Changing a minibinder against a DjlA domain protein

The target is the co-chaperone DjlA N-terminal domain-containing protein from Bacteroidota.

Target sequence: MDYKTTLTSLYYLLICADGKVDERELALGRKMMEAEGLGLATFDSQLEALKAKDISALYNDCLAGLKKLDNKQQTRAIAWLCVIANSDGFMDKAEWILIYKIYHTELKLSLDEVMKTQKELNKIIHGKSFQSLGVRVAK

Starting binder: NPPPIPAARVRDPKEKEKLLKLLKRLLGKGPQEQIDMLIKMLEKTEDKDVQKIINFFLKNIMIGVSAEEIARKIRIVARAVAEGEKIEVYKEN

This is the structural model for those sequences.
């Protein structure tokens, strides 16, 4: 699989990780595809074909595709997953475990480079930096 | 429609103890080690409130919030969890 096909497969794996489809993640998936130069018809066709795949087989195909890419492409793919999953500040448990397993356990990518790339991609999509989360005691 | 403000209240005494131990251990660690520890607990816990708290820290660490700010947030959460208080998460800026 080439970079764009691998990225599309990873995106599908991410949005299906908990069995729920988030409309915000769908909208960001289209923005990701536009930024990477993948046509809408090709993206939609690839996503439709992925619905028929077993999830375990899809994971293995994604990992195999990633391992054929260079470190920069691997980092960029993972950074996209982070941007999409963090779109409204809350990533599901399954999404965190998936991203962690791929970037750290399987690929051993640099966290610093993932974080740096994630910031760059987020600026492309939103035009500004990530919004951090605060915490307080509720009354 | 903006998403609802997430709230968490850890009620299970066993989950409280595990979370408080984790929070203490996170202090003074680098971001990769903090992520390693947070993911490990996230994989084990079925408590939805603990999951929300872990998610809060993972989000902030992954987007590059400073170690100083992470430590400050740890102390707020640890105190609230120890006291059995409800926590609200909000967007900063």

All structures and binding effects here are computed, not measured.

Q: The binder's helical Asn60 hydrogen-bonds to the backbone of target Leu133, and its loop residue Glu92 lies along target Gln131 to Gly134. What happens with arginine in place of Asn60 and valine in place of Glu92?

A: Predicted binding is weaker, so the starting design remains the current lead. Arginine bonds to the backbone of target Gln131 instead. Valine keeps the backbone bonds but loses the side-chain bond to target Ser132. Either disturbance could be responsible.

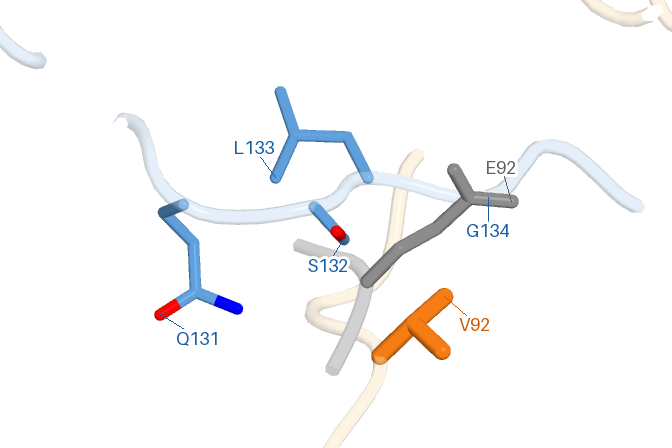
Valine (orange) in place of binder Glu92 (gray), with target Gln131 to Gly134 in blue. Dashes in these pictures mark polar contacts in a single prediction; the description keeps to bonds found in a majority of the models.

Q: The binder's Pro3, in a loop, only grazes target Arg24 and Asp88, while its helical Ile76 touches target Val135. How about phenylalanine in place of Pro3 and leucine in place of Ile76?

A: Predicted binding is about the same, and neither change is kept. Phenylalanine rests against target Asp88, and leucine preserves the hydrophobic contact.

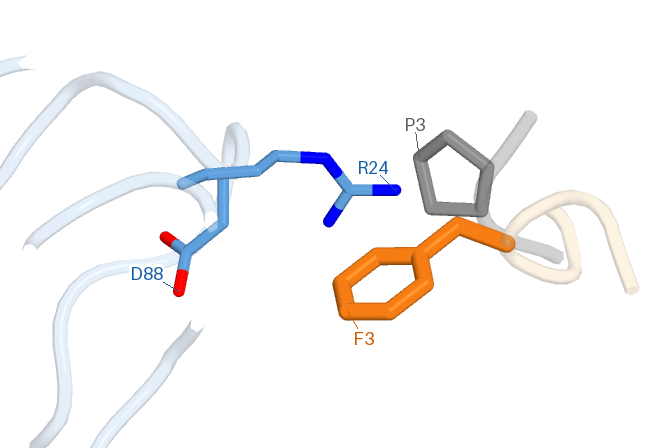
Phenylalanine in place of binder Pro3, with target Arg24 and Asp88.

Q: The binder's helical Val77 also touches target Val135. What of isoleucine in place of Val77, with arginine in place of the loosely engaged Pro3?

A: The step is computed to be neutral and is set aside. Isoleucine keeps the contact, and arginine reaches target Asp88 with no evident benefit from their opposite charges.

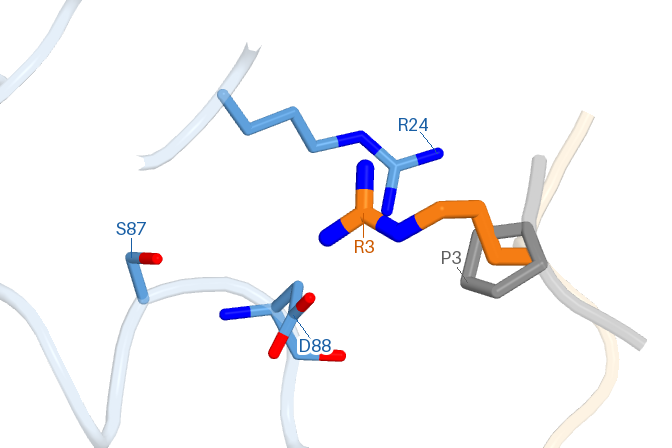
Arginine in place of binder Pro3, with target Arg24, Ser87 and Asp88.

Q: Leu42, in the binder's second helix, sits against target Lys93 and Trp96. What follows from glutamine in place of Leu42 and tyrosine in place of the peripheral Pro3?

A: The pair is computed to be unfavorable and is dropped. Tyrosine finds no steady partner, glutamine loses target Trp96, and hydrogen bonds to target Lys93 and Trp96 disappear. A polar amide probably suits this aromatic surface less than leucine does.

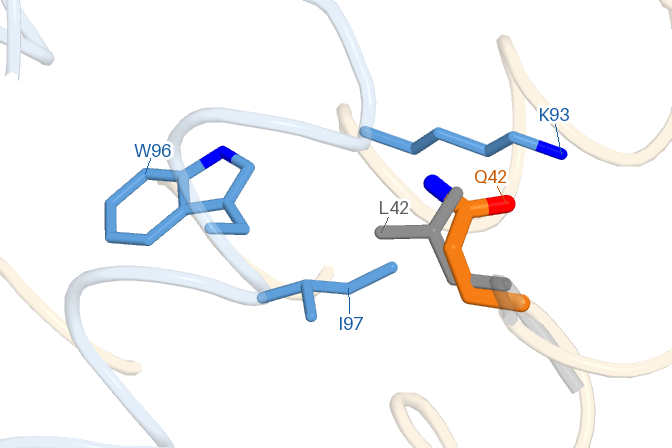
Glutamine in place of binder Leu42, with target Lys93, Trp96 and Ile97.

Q: Lys59, in the binder's third helix, touches target Asn86 and Leu133; Met37, in its second, has no steady target contact. What about leucine in place of Met37 and tyrosine in place of Lys59?

A: Predicted binding is stronger, and this becomes the current lead. Tyrosine keeps lysine's partners, adds target Gly89 and hydrogen-bonds to the backbone of target Gln131. A broad ring with a polar tip plausibly fits better, though neither change is tested alone.

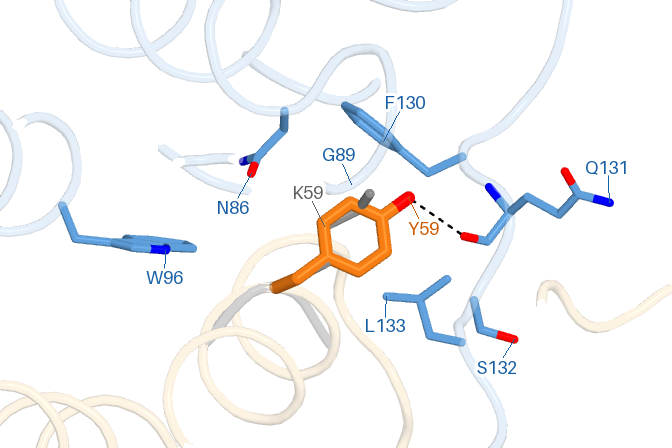
Tyrosine in place of binder Lys59, with target residues including Asn86, Gly89, Gln131 and Leu133.

Q: The binder's helical Met62 lies against target Trp96 and Leu111, and its loop residue Glu85 against target Val137. Suppose we have phenylalanine in place of Met62 and glycine in place of Glu85?

A: The prediction hardly moves, so the current lead stands. The ring adds target Cys82, Tyr103 and Val114, while glycine gives up its position's contact. The effects may cancel, or both may be small.

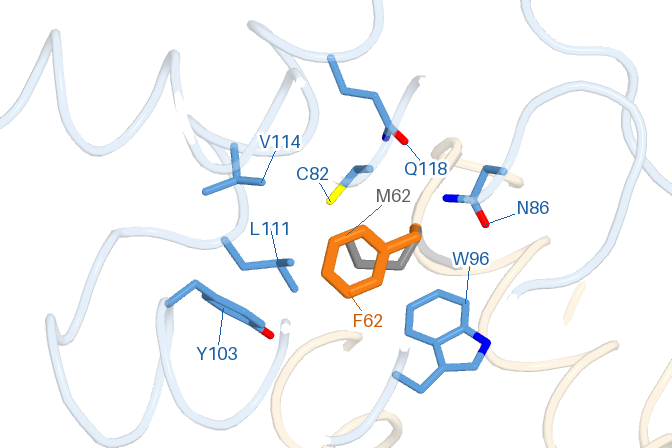
Phenylalanine in place of binder Met62, with target residues including Cys82, Trp96, Tyr103 and Val114.

Q: Gln32, in the binder's second helix, hydrogen-bonds to target Tyr103 and touches target His104 and Leu111. What comes of asparagine in place of Gln32, plus proline in place of Glu85 beside target Val137?

A: Weaker predicted binding rules the pair out. Proline retains the loop contact, but asparagine keeps only target Leu111. Its amide is probably too short to make the hydrogen bond.

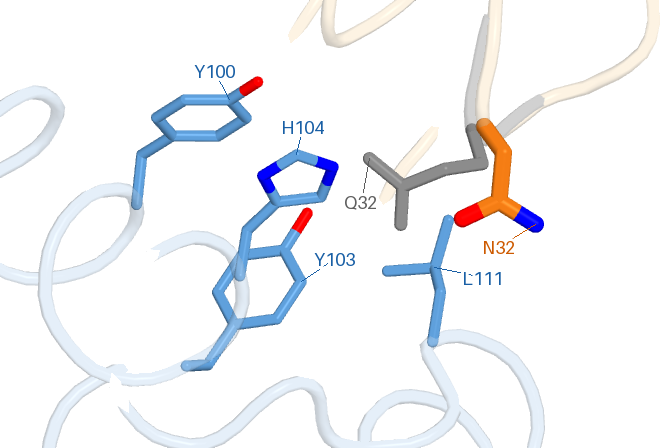
Asparagine in place of binder Gln32, with target Tyr100, Tyr103, His104 and Leu111.

Q: The binder's loop residues Pro2 and Lys86 meet target Asp88 and Ala138, respectively. How does it fare with asparagine in place of Pro2 and isoleucine in place of Lys86?

A: Predicted binding is similar, and neither is retained. Asparagine has no steady contact. Isoleucine preserves the packing and backbone bond with target Ala138, suggesting that lysine's charge matters little.

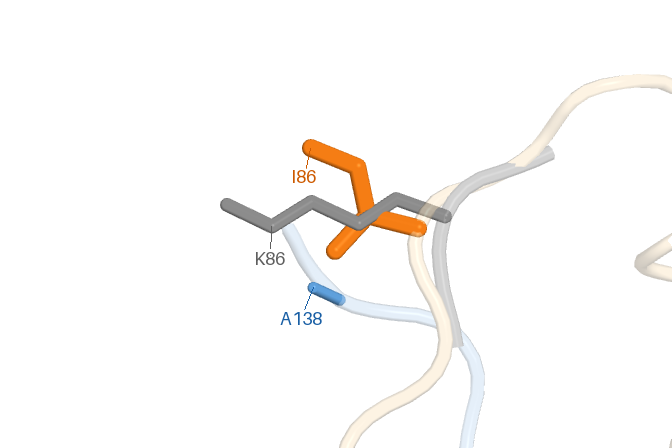
Isoleucine in place of binder Lys86, with target Ala138.

Q: Ile5, in the binder's first strand, touches target Leu133. What if lysine in place of Ile5 accompanies phenylalanine in place of Met62, beside target Trp96 and Leu111?

A: This is computed to be neutral, leaving the current lead in place. The ring again widens its contacts, while lysine sits near the like-charged target Arg136. Repulsion could mask a gain, but neither step with this ring shows one.

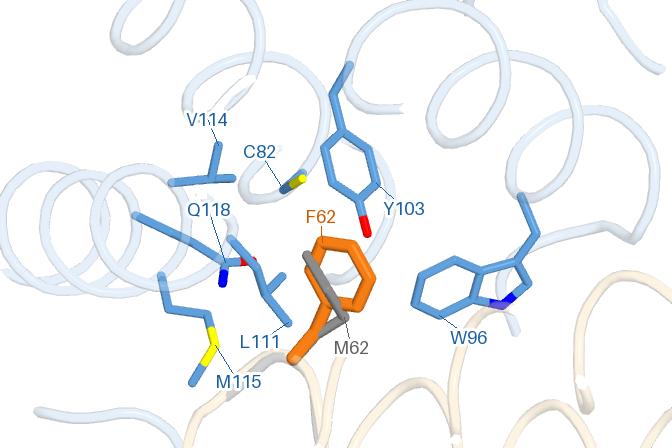
Phenylalanine in place of binder Met62, with target residues including Trp96, Leu111, Met115 and Gln118.

Q: In the binder's helices, Ile39 touches target Trp96 and Tyr100, and Asn55 hydrogen-bonds to target Gly89 and Trp96. What about valine in place of Ile39 and glycine in place of Asn55?

A: Predicted binding holds level, and the pair is not kept. Valine retains only target Tyr100, and glycine has no steady partner. The contacts do not explain why these losses are tolerated.

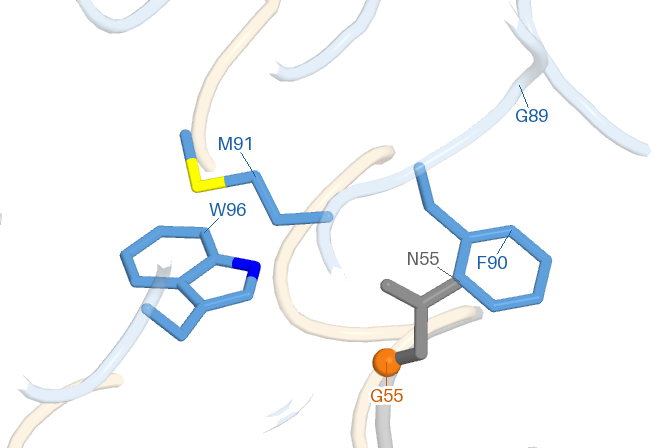
Glycine in place of binder Asn55, with target Gly89, Phe90, Met91 and Trp96.

Q: The binder's helical Asp36 hydrogen-bonds to target Tyr100 and His104. What happens with asparagine in place of Asp36, and glutamine in place of Glu85 next to target Val137?

A: The computed effect is negligible, and the current lead stays. Both amides preserve the acids' contacts, so neither negative charge seems essential.

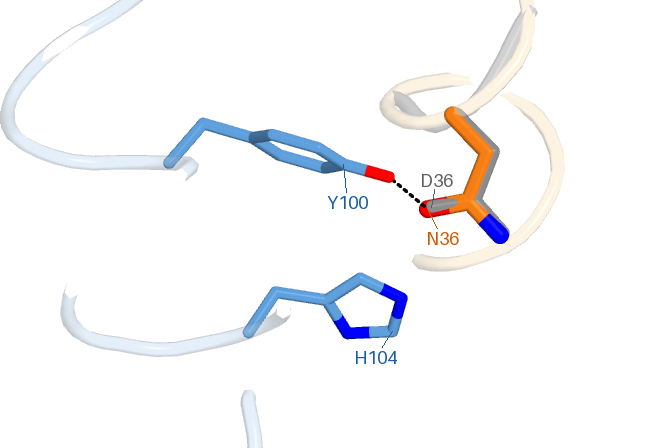
Asparagine in place of binder Asp36, with target Tyr100 and His104.

Q: The binder's helical Glu43 touches target Ile97, and Tyr90, in its second strand, runs along target Gly134 to Arg136. What of lysine in place of Glu43 and valine in place of Tyr90?

A: With predicted binding little altered, neither is adopted. Both keep their partners, including the backbone bond to target Gly134, so the strand pairing apparently needs no ring here.

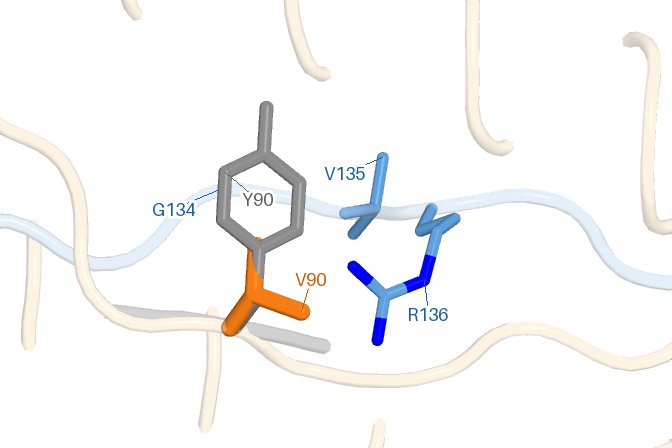
Valine in place of binder Tyr90, with target Gly134, Val135 and Arg136.

Q: Ile76 and Val77, in the binder's fourth helix, share target Val135. How about leucine in place of each?

A: The step is computed to be neutral and is left behind. Both leucines still reach that valine, which seems to accept various aliphatic neighbors.

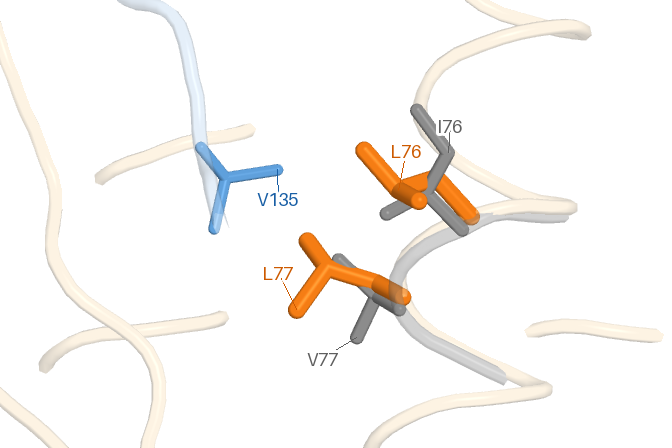
Leucine in place of binder Ile76 and Val77, with target Val135.

Q: The binder's helical Leu58 rests on target Trp96, and its strand residue Glu88 forms a salt bridge with target Arg136. What follows from phenylalanine in place of Leu58 and tyrosine in place of Glu88?

A: Predicted binding is weaker, and both are discarded. Phenylalanine still meets the tryptophan; tyrosine keeps the backbone pairing but loses the salt bridge. The binder's second helix also loses contacts with target His104 and Leu111. Lost charge pairing, crowding by phenylalanine, or both may be to blame.

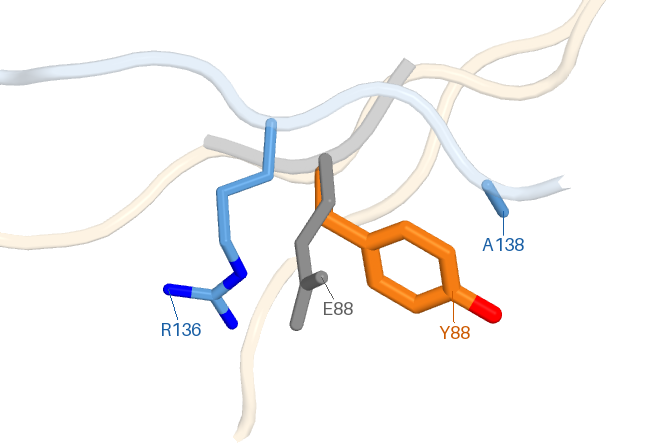
Tyrosine in place of binder Glu88, with target Arg136 and Ala138.

Q: The binder's terminal Asn1 has no steady partner in the current lead, and its helical Ile35 touches target Tyr100 and Leu111. Suppose we have glutamine in place of Asn1 and phenylalanine in place of Ile35?

A: The combination is computed to be unfavorable and is not kept. Glutamine stays unengaged. The ring adds target Trp96 and Tyr103, but binder Pro31, Gln32 and Asp36 all lose packing, suggesting that its bulk displaces the helix.

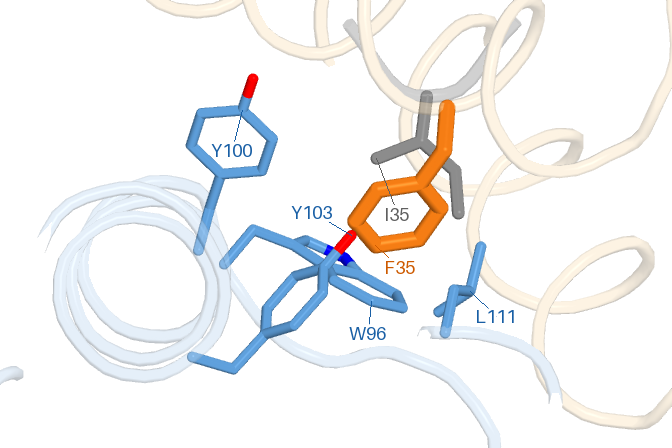
Phenylalanine in place of binder Ile35, with target Trp96, Tyr100, Tyr103 and Leu111.

Q: Pro6, in the binder's first strand, touches target Phe90, and Phe56, in its third helix, covers target Leu133 to Val135. What comes of alanine in place of Pro6 and leucine in place of Phe56?

A: The step is computed to be favorable and gives a new current lead. Alanine keeps target Phe90, and leucine keeps target Leu133 and Val135. Binder Pro2 gains a backbone bond to target Arg136, binder Tyr59 reaches target Ser132, and binder Lys73 trades its bond to target Leu133 for contact with target Val135. Smaller side chains may let the surfaces settle together, though their separate contributions are unknown.

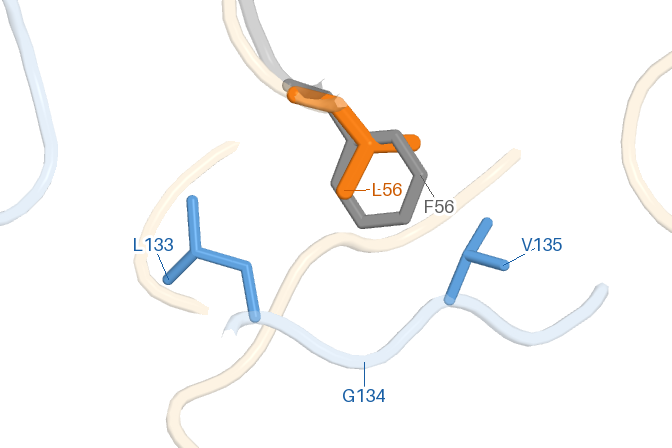
Leucine in place of binder Phe56, with target Leu133, Gly134 and Val135.

The best design overall carries Ala6, Leu37, Leu56 and Tyr59, and its predicted binding is far stronger than the starting binder's.

Final binder: NPPPIAAARVRDPKEKEKLLKLLKRLLGKGPQEQIDLLIKMLEKTEDKDVQKIINLFLYNIMIGVSAEEIARKIRIVARAVAEGEKIEVYKEN

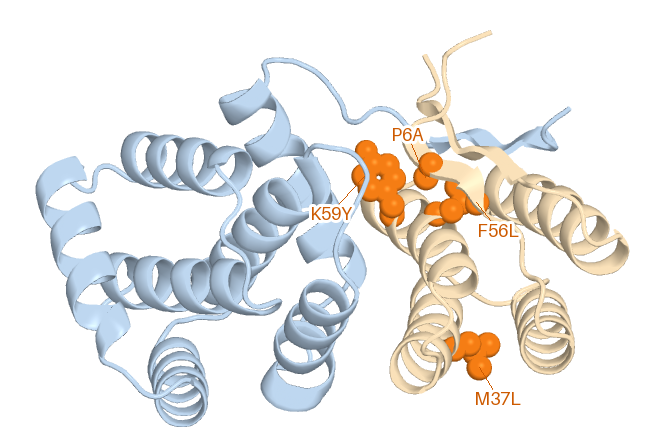
The final complex, with the target pale blue, the binder pale orange and the changed side chains as orange spheres.

The predictions favor a binder that covers the target's helical face around Trp96, Tyr100 and Leu111 with moderately sized hydrophobic residues: the binder's Ile35, Leu42, Leu58 and Met62. Beside them, they favor the reach of binder Gln32, and accept an acid or amide at binder position 36.

Along the target's Gln131 to Ala138, they favor backbone pairing by binder positions 86 to 92, supported by the binder's acidic Glu88, polar Asn60 and Glu92, and aliphatic residues at 76 and 77. The computed gains come from binder Tyr59 together with Leu37, and Leu56 together with Ala6. Since changes come in pairs, the cautions are inferences: avoid extra bulk at binder positions 35 and 58, polarity at 42, shortening at 32, and loss of the salt bridge at 88.